Sequence variants of a minibinder against tRNA(adenine(34)) deaminase

Target, tRNA(adenine(34)) deaminase: MNKWMKIAYEEAITGMSANHGGPFGAVIIKDNKVIAAAHNQVLKSKDPTAHAEINVIRKASKILNNFDLSDCTLYTTCQPCPMCLGAIFWARIKVVYYGATKADAAKGGFDDHRFYEMMAGKNNEVSLKQIDHQENAELFQQWNKKTDAQQY

Starting minibinder, 81 residues: QSIDDYSPEDVNIAIYFLLRYHYRVSGEDIDAALAFSYNNSASESLAYLRERFGVSDDDVDAMYAFAENGDLDAYIAYLQQ

Predicted complex (target, then binder):
């Protein structure tokens, strides 16, 4: 097993054995050093977003004092779901190594195919309703006038 | 031979497994140790481990052996005794 993936794997074992969440682990590497390691804590934290990838991105950003993780590599035990792919995108991580597939996770009851269907517009399980468009759109005009605004 | 002469990646890996398997410290303690190791030398990291967790000379010798030979499976087997 790859040495970085072995850390992610042991995180998954630790979290699953302790009933923190499903069997998911991740590690972030920069300059050939472990920056952070994490696992799913959805059950422990009662946080539906506390996936291994989310947790490790948050840990790494805090340790590096930076939201830009473009110099980092992510190793994760399972193919990221669409939420985690979005987090990886915003973190600017360019390289992700994963082990298990979505199909493997689905056999364990972790099936995200409906998430992909929703993203493709093929189901409406989340109803998006627009209100107060003008007032809320003006926030971006205010942002554009903010002289100390930092783009990200 | 100084631990600073070995690969930083091997030192970071060694710290993670030492604390996970041998001392079985909290996740927060592992996070703090990894952050310390990222920002400091291997020698400073060993001093941190000794002071914070009471890491033994035998454990340090095992970390040196791993850093020398890269045999992670042997290192983990030592830690799980």

The site comprises a target helix running through K3, W4, K6, I7, E10, E11 and T14, a strand-and-loop segment from K30 to A37, and a helical patch of K59, I63 and L64. Binder helix 1 meets the first two regions, helix 2 meets the last two, and helix 5 rests against target K6. All structures and outcomes here are predictions of a structural model, plausible but unverified by measurement. Each trial edits the parent sequence, meaning the best design so far, and is compared with it.

Trial 1. Applied together, F17->Y and L34->Y are predicted to be highly detrimental to binding. In the parent sequence, binder F17 lies against target K6, I7 and E10, and binder L34 against target V34. The variant cannot be placed reliably on the target. Added bulk and polarity may suit these spots poorly, but neither edit can be blamed alone.

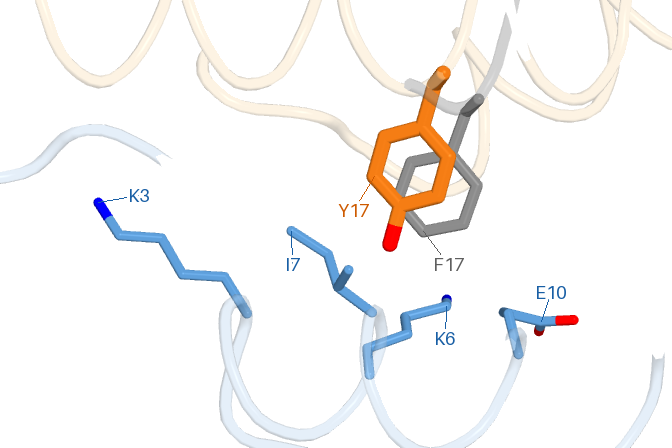
F17->Y beside target K3, K6, I7 and E10, with the old side chain gray, the new one orange and target residues blue. Here and below, any dashes link polar atoms that lie close in one sampled model; a bond that most other predictions lack is treated as absent in the text.

Trial 2. Per the model, binding after N12->S moves upward relative to the parent sequence. Serine keeps the contacts with target K33 and V34 and adds a hydrogen bond to the V34 backbone. Binder E9 gains a main-chain hydrogen bond with target N32, and binder Y16 reaches target E10 and A37, suggesting that the shorter side chain lets helix 1 settle closer. The edit is kept.

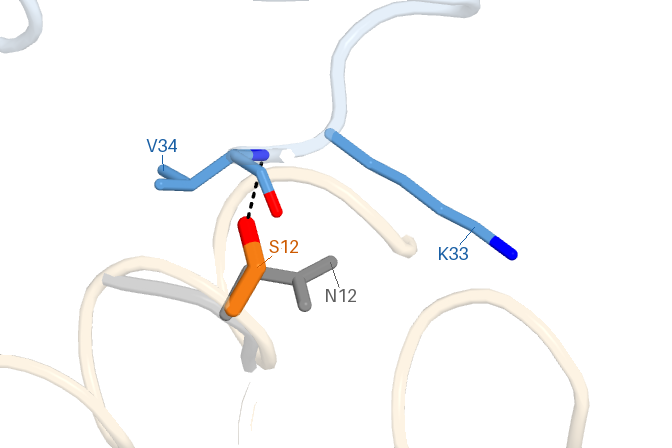
N12->S beside target K33 and V34.

Trial 3. On this prediction, E9->M would make binding weaker. Methionine preserves the contacts with target W4 and N32 but only touches target K3, where glutamate forms a salt bridge. Binder Y16 also leaves target A37. The lost charge pair is a plausible cause, and E9 stays.

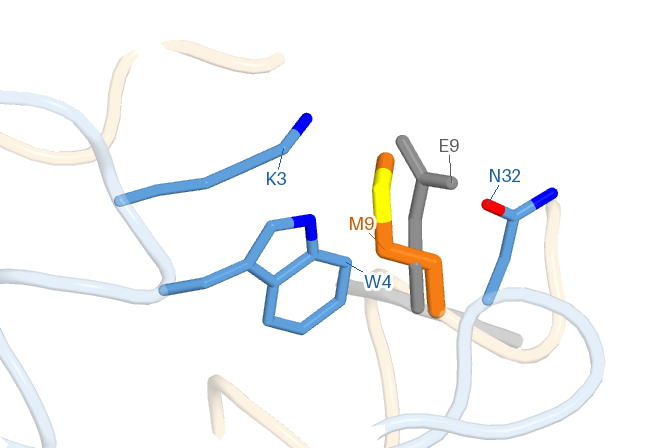
E9->M beside target K3, W4 and N32.

Trial 4. What L34->K and L72->F do, in the model, is reduce binding sharply. Binder L34 normally covers target V34, and binder L72 lies along target K3 and K6. The variant has no dependable bound arrangement. A charge facing valine is probably costly, although the larger ring at binder position 72 may also contribute.

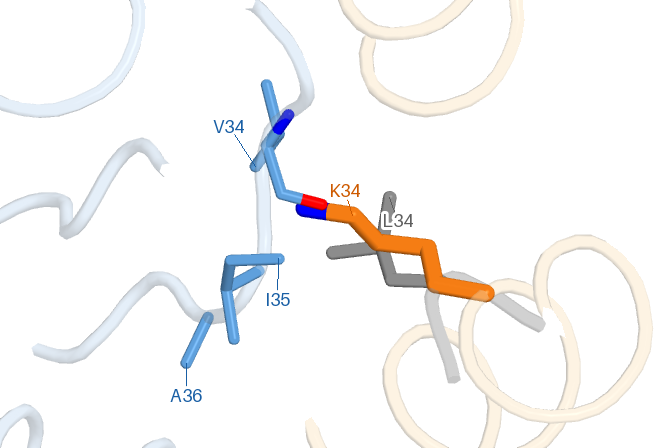
L34->K, overlaid on the parent pose, with target V34, I35 and A36.

Trial 5. Applied to this binder, I76->W is predicted to be strongly detrimental. Tryptophan retains target K6 and extends to target E10, while binder Y16 and R20 lose their packing against E10. The large ring may disturb the seating of helix 1, which new contacts from binder Y21 and Y38 apparently do not offset.

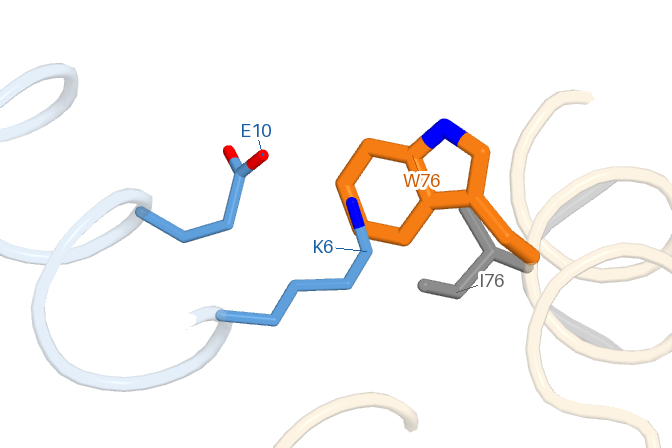
I76->W beside target K6 and E10.

Trial 6. After S37->N, modelled binding moves upward. Serine only grazes target K33, whereas the backbones of binder N37 and N40 both hydrogen-bond to it, so the gain may come from local backbone positioning. Binder Y38 also reaches target D31. The salt bridge to target K3 passes from binder E9 to D10, and E9 loses its packing against target N32. The edit is carried forward.

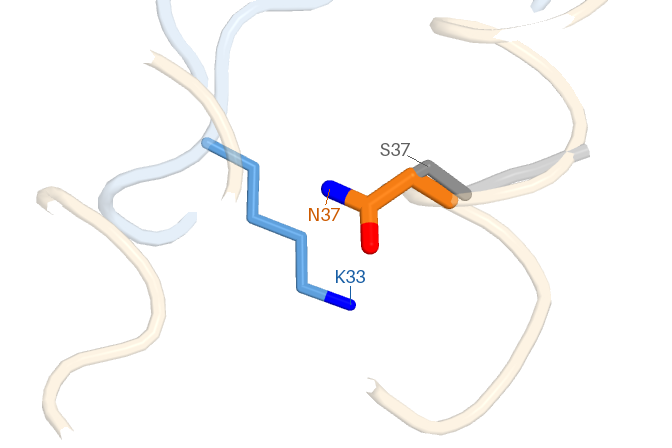
S37->N beside target K33.

Trial 7. On this prediction, F17->W with F66->D would make binding much weaker. Tryptophan touches the same target K6, I7 and E10, and aspartate gives up a marginal contact with target K3. Binder D10 and I13 also lose K3, and binder E9 trades its main-chain bond with target N32 for packing. Helix 1 seems to shift, though either edit could be responsible.

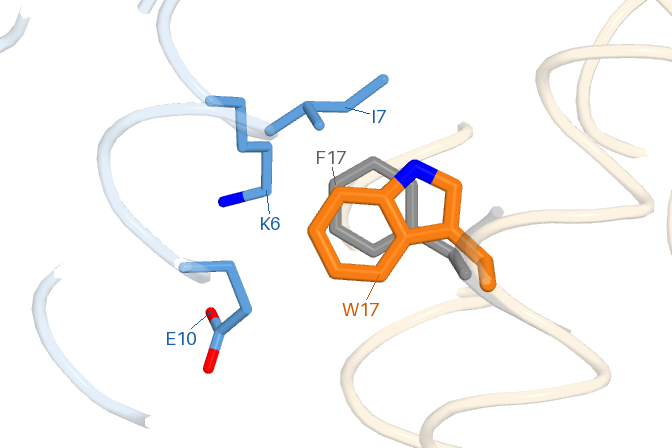
F17->W beside target K6, I7 and E10.

Trial 8. What Y23->L does is leave predicted binding about as it was. Neither side chain makes a lasting contact with the target, which probably explains the tolerance. The parent sequence retains Y23.

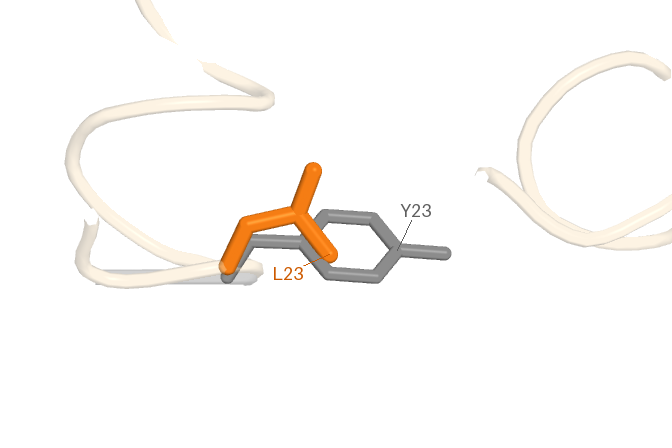
Y23->L, with no target residue near enough to draw.

Trial 9. Applied to this binder, Y16->R is predicted to be severely detrimental. Tyrosine rests against target I7, E10 and E11 and hydrogen-bonds to E11, while the arginine variant finds no reliable placement. A positive charge might seem suited to those glutamates, but the result suggests that it cannot replace the ring and its well-positioned hydroxyl.

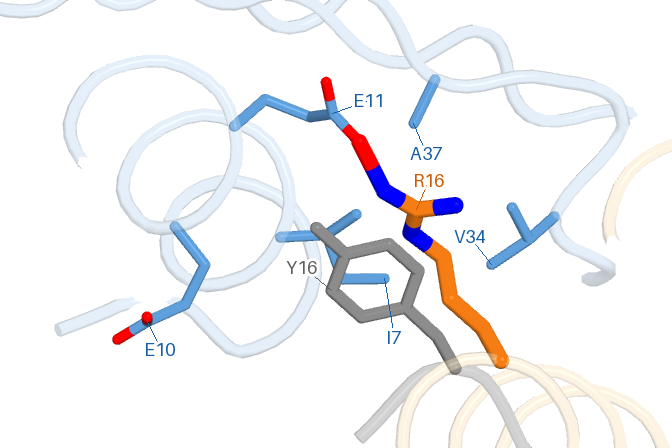
Y16->R beside target I7, E10, E11, V34 and A37.

Trial 10. Per the model, binding after S12->A moves downward. Alanine loses the hydrogen bond to the target V34 backbone and only brushes target K33 and V34. Since serine outranks both asparagine and alanine, the position appears to reward a short side chain with a hydroxyl, and small size alone is not enough.

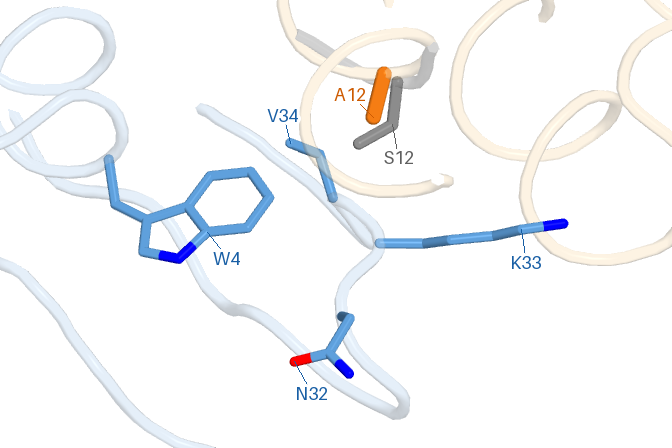
S12->A beside target W4, N32, K33 and V34.

Trial 11. On this prediction, R20->F would make binding weaker. The ring lies against target E10, E11 and T14 but cannot reproduce the arginine's salt bridge to E11. Binder Y16 also loses target E10, and binder G70 its bond to target K3, although binder L34 gains target I35. This acidic patch seems to prefer a countercharge at binder position 20.

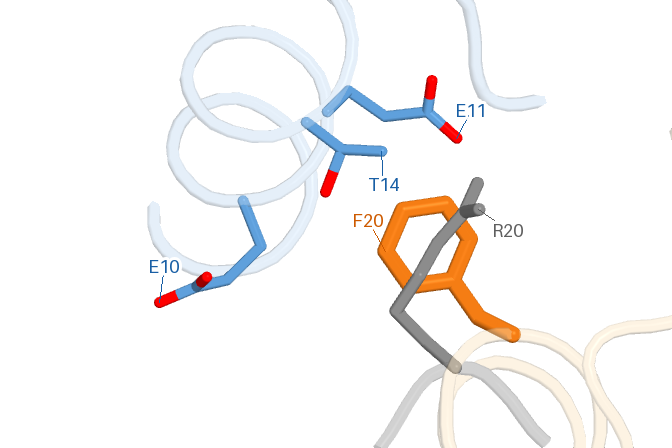
R20->F beside target E10, E11 and T14.

Trial 12. What A35->I does, as computed, is reduce binding greatly. Alanine sits against target I63, whereas isoleucine meets target A36 instead, and binder S12 loses its packing with target V34. The branched side chain probably does not fit the space and displaces the binder.

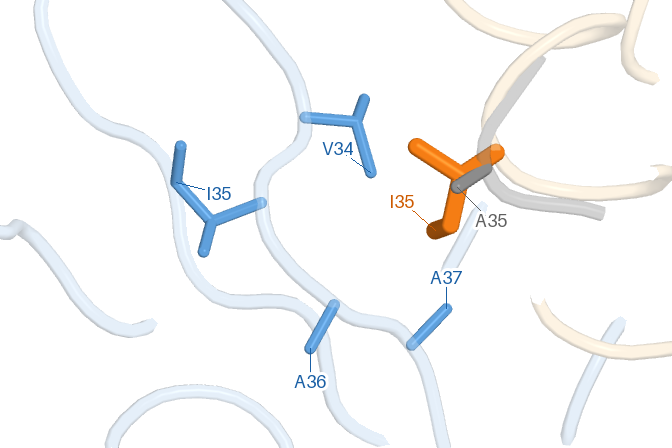
A35->I, with the old binder overlaid on the new pose, beside target V34, I35, A36 and A37.

Trial 13. Applied together, D31->L and L34->K are predicted to be highly detrimental. They remove the acid that pairs with target K59 and the leucine that covers target V34, and no trustworthy complex results. Both variants containing L34->K fare badly, which casts suspicion on that edit without isolating it.

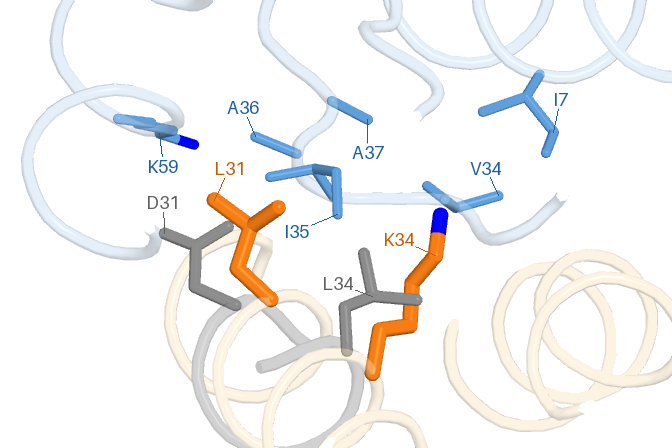
D31->L and L34->K, overlaid on the parent pose, with target I7, V34, I35, A36, A37 and K59.

Trial 14. After L72->E, computed binding moves downward. Glutamate forms a salt bridge with target K6 but gives up the leucine's packing along target K3 and K6. Target K3 also loses its bonds to binder D10 and G70, pairing with binder E9 instead. Lysines have long nonpolar stems, and covering them may be worth more here than a new charge pair.

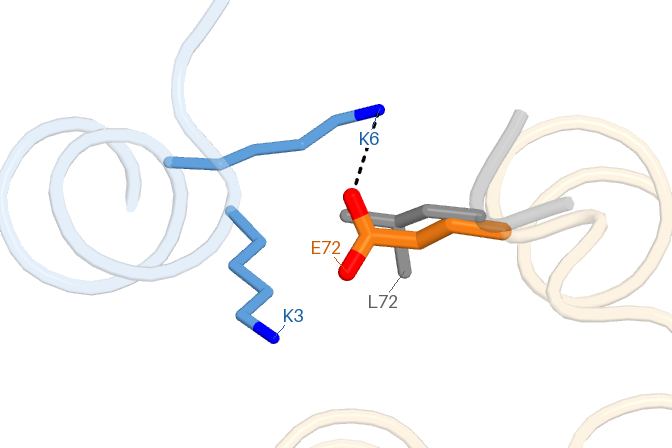
L72->E beside target K3 and K6.

Trial 15. On this prediction, Y21->L with N39->R would make binding stronger. Leucine still lies against target E10, although the tyrosine's hydrogen bond is gone. Binder N39 has no persistent target contact, whereas arginine hydrogen-bonds to the backbone of target I63. That longer reach is a plausible source of the gain, but the edits are not tested separately. Both are kept.

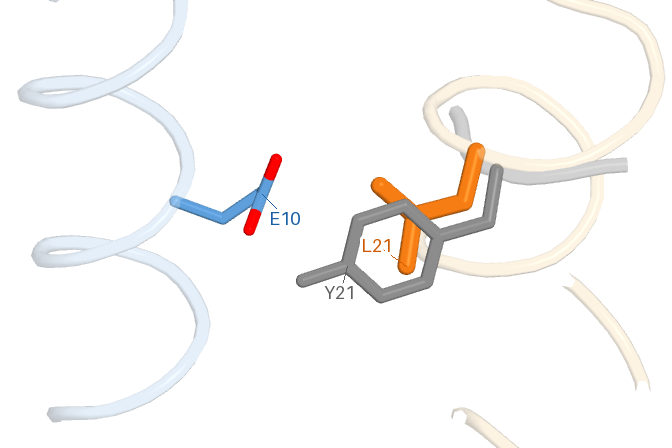
Y21->L beside target E10.

Trial 16. What G70->E does, per the model, is leave binding essentially unchanged. The backbone of this loop glycine hydrogen-bonds to target K3, while glutamate holds no stable contact. The contacts do not explain why the loss is tolerated. G70 stays.

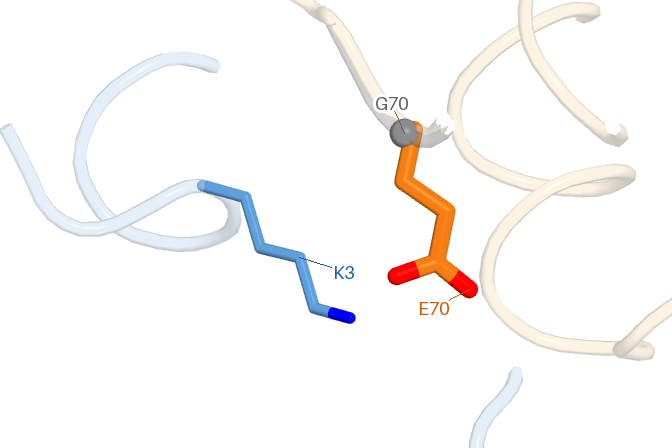
G70->E beside target K3.

The best design is that of trial 15, which carries N12->S, Y21->L, S37->N and N39->R and is predicted to bind far better than the starting minibinder, with a confidently modelled interface.

Final sequence: QSIDDYSPEDVSIAIYFLLRLHYRVSGEDIDAALAFNYRNSASESLAYLRERFGVSDDDVDAMYAFAENGDLDAYIAYLQQ

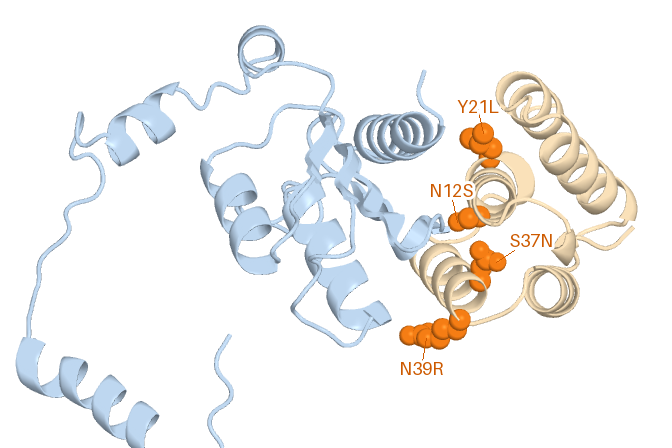
The whole final complex, with the target pale blue, the binder pale orange and side chains that differ from the start as orange spheres.

On binder helix 1, the predictions favor aromatic Y16 and F17 over target I7, a small hydroxyl at position 12 for the target V34 backbone, acids at positions 9 and 10 near target K3, and arginine at position 20 for target E11. On helix 2, they favor an acid at position 31 for target K59, leucine at 34 for target V34, alanine at 35 against target I63, and asparagine at 37. Binder R39 is favored in combination with L21. Binder Y38 spans target K33, I35 and L64 but is never varied. On helix 5, aliphatic L72 and I76 suit the target's lysine stems.

The predictions disfavor extra bulk at binder positions 35 and 76, charge at 16 and 72, and nonpolar replacements at 9, 12 and 20. Larger rings at 17, leucine at 31, and tyrosine or lysine at 34 are also suspect, on the evidence of paired edits only.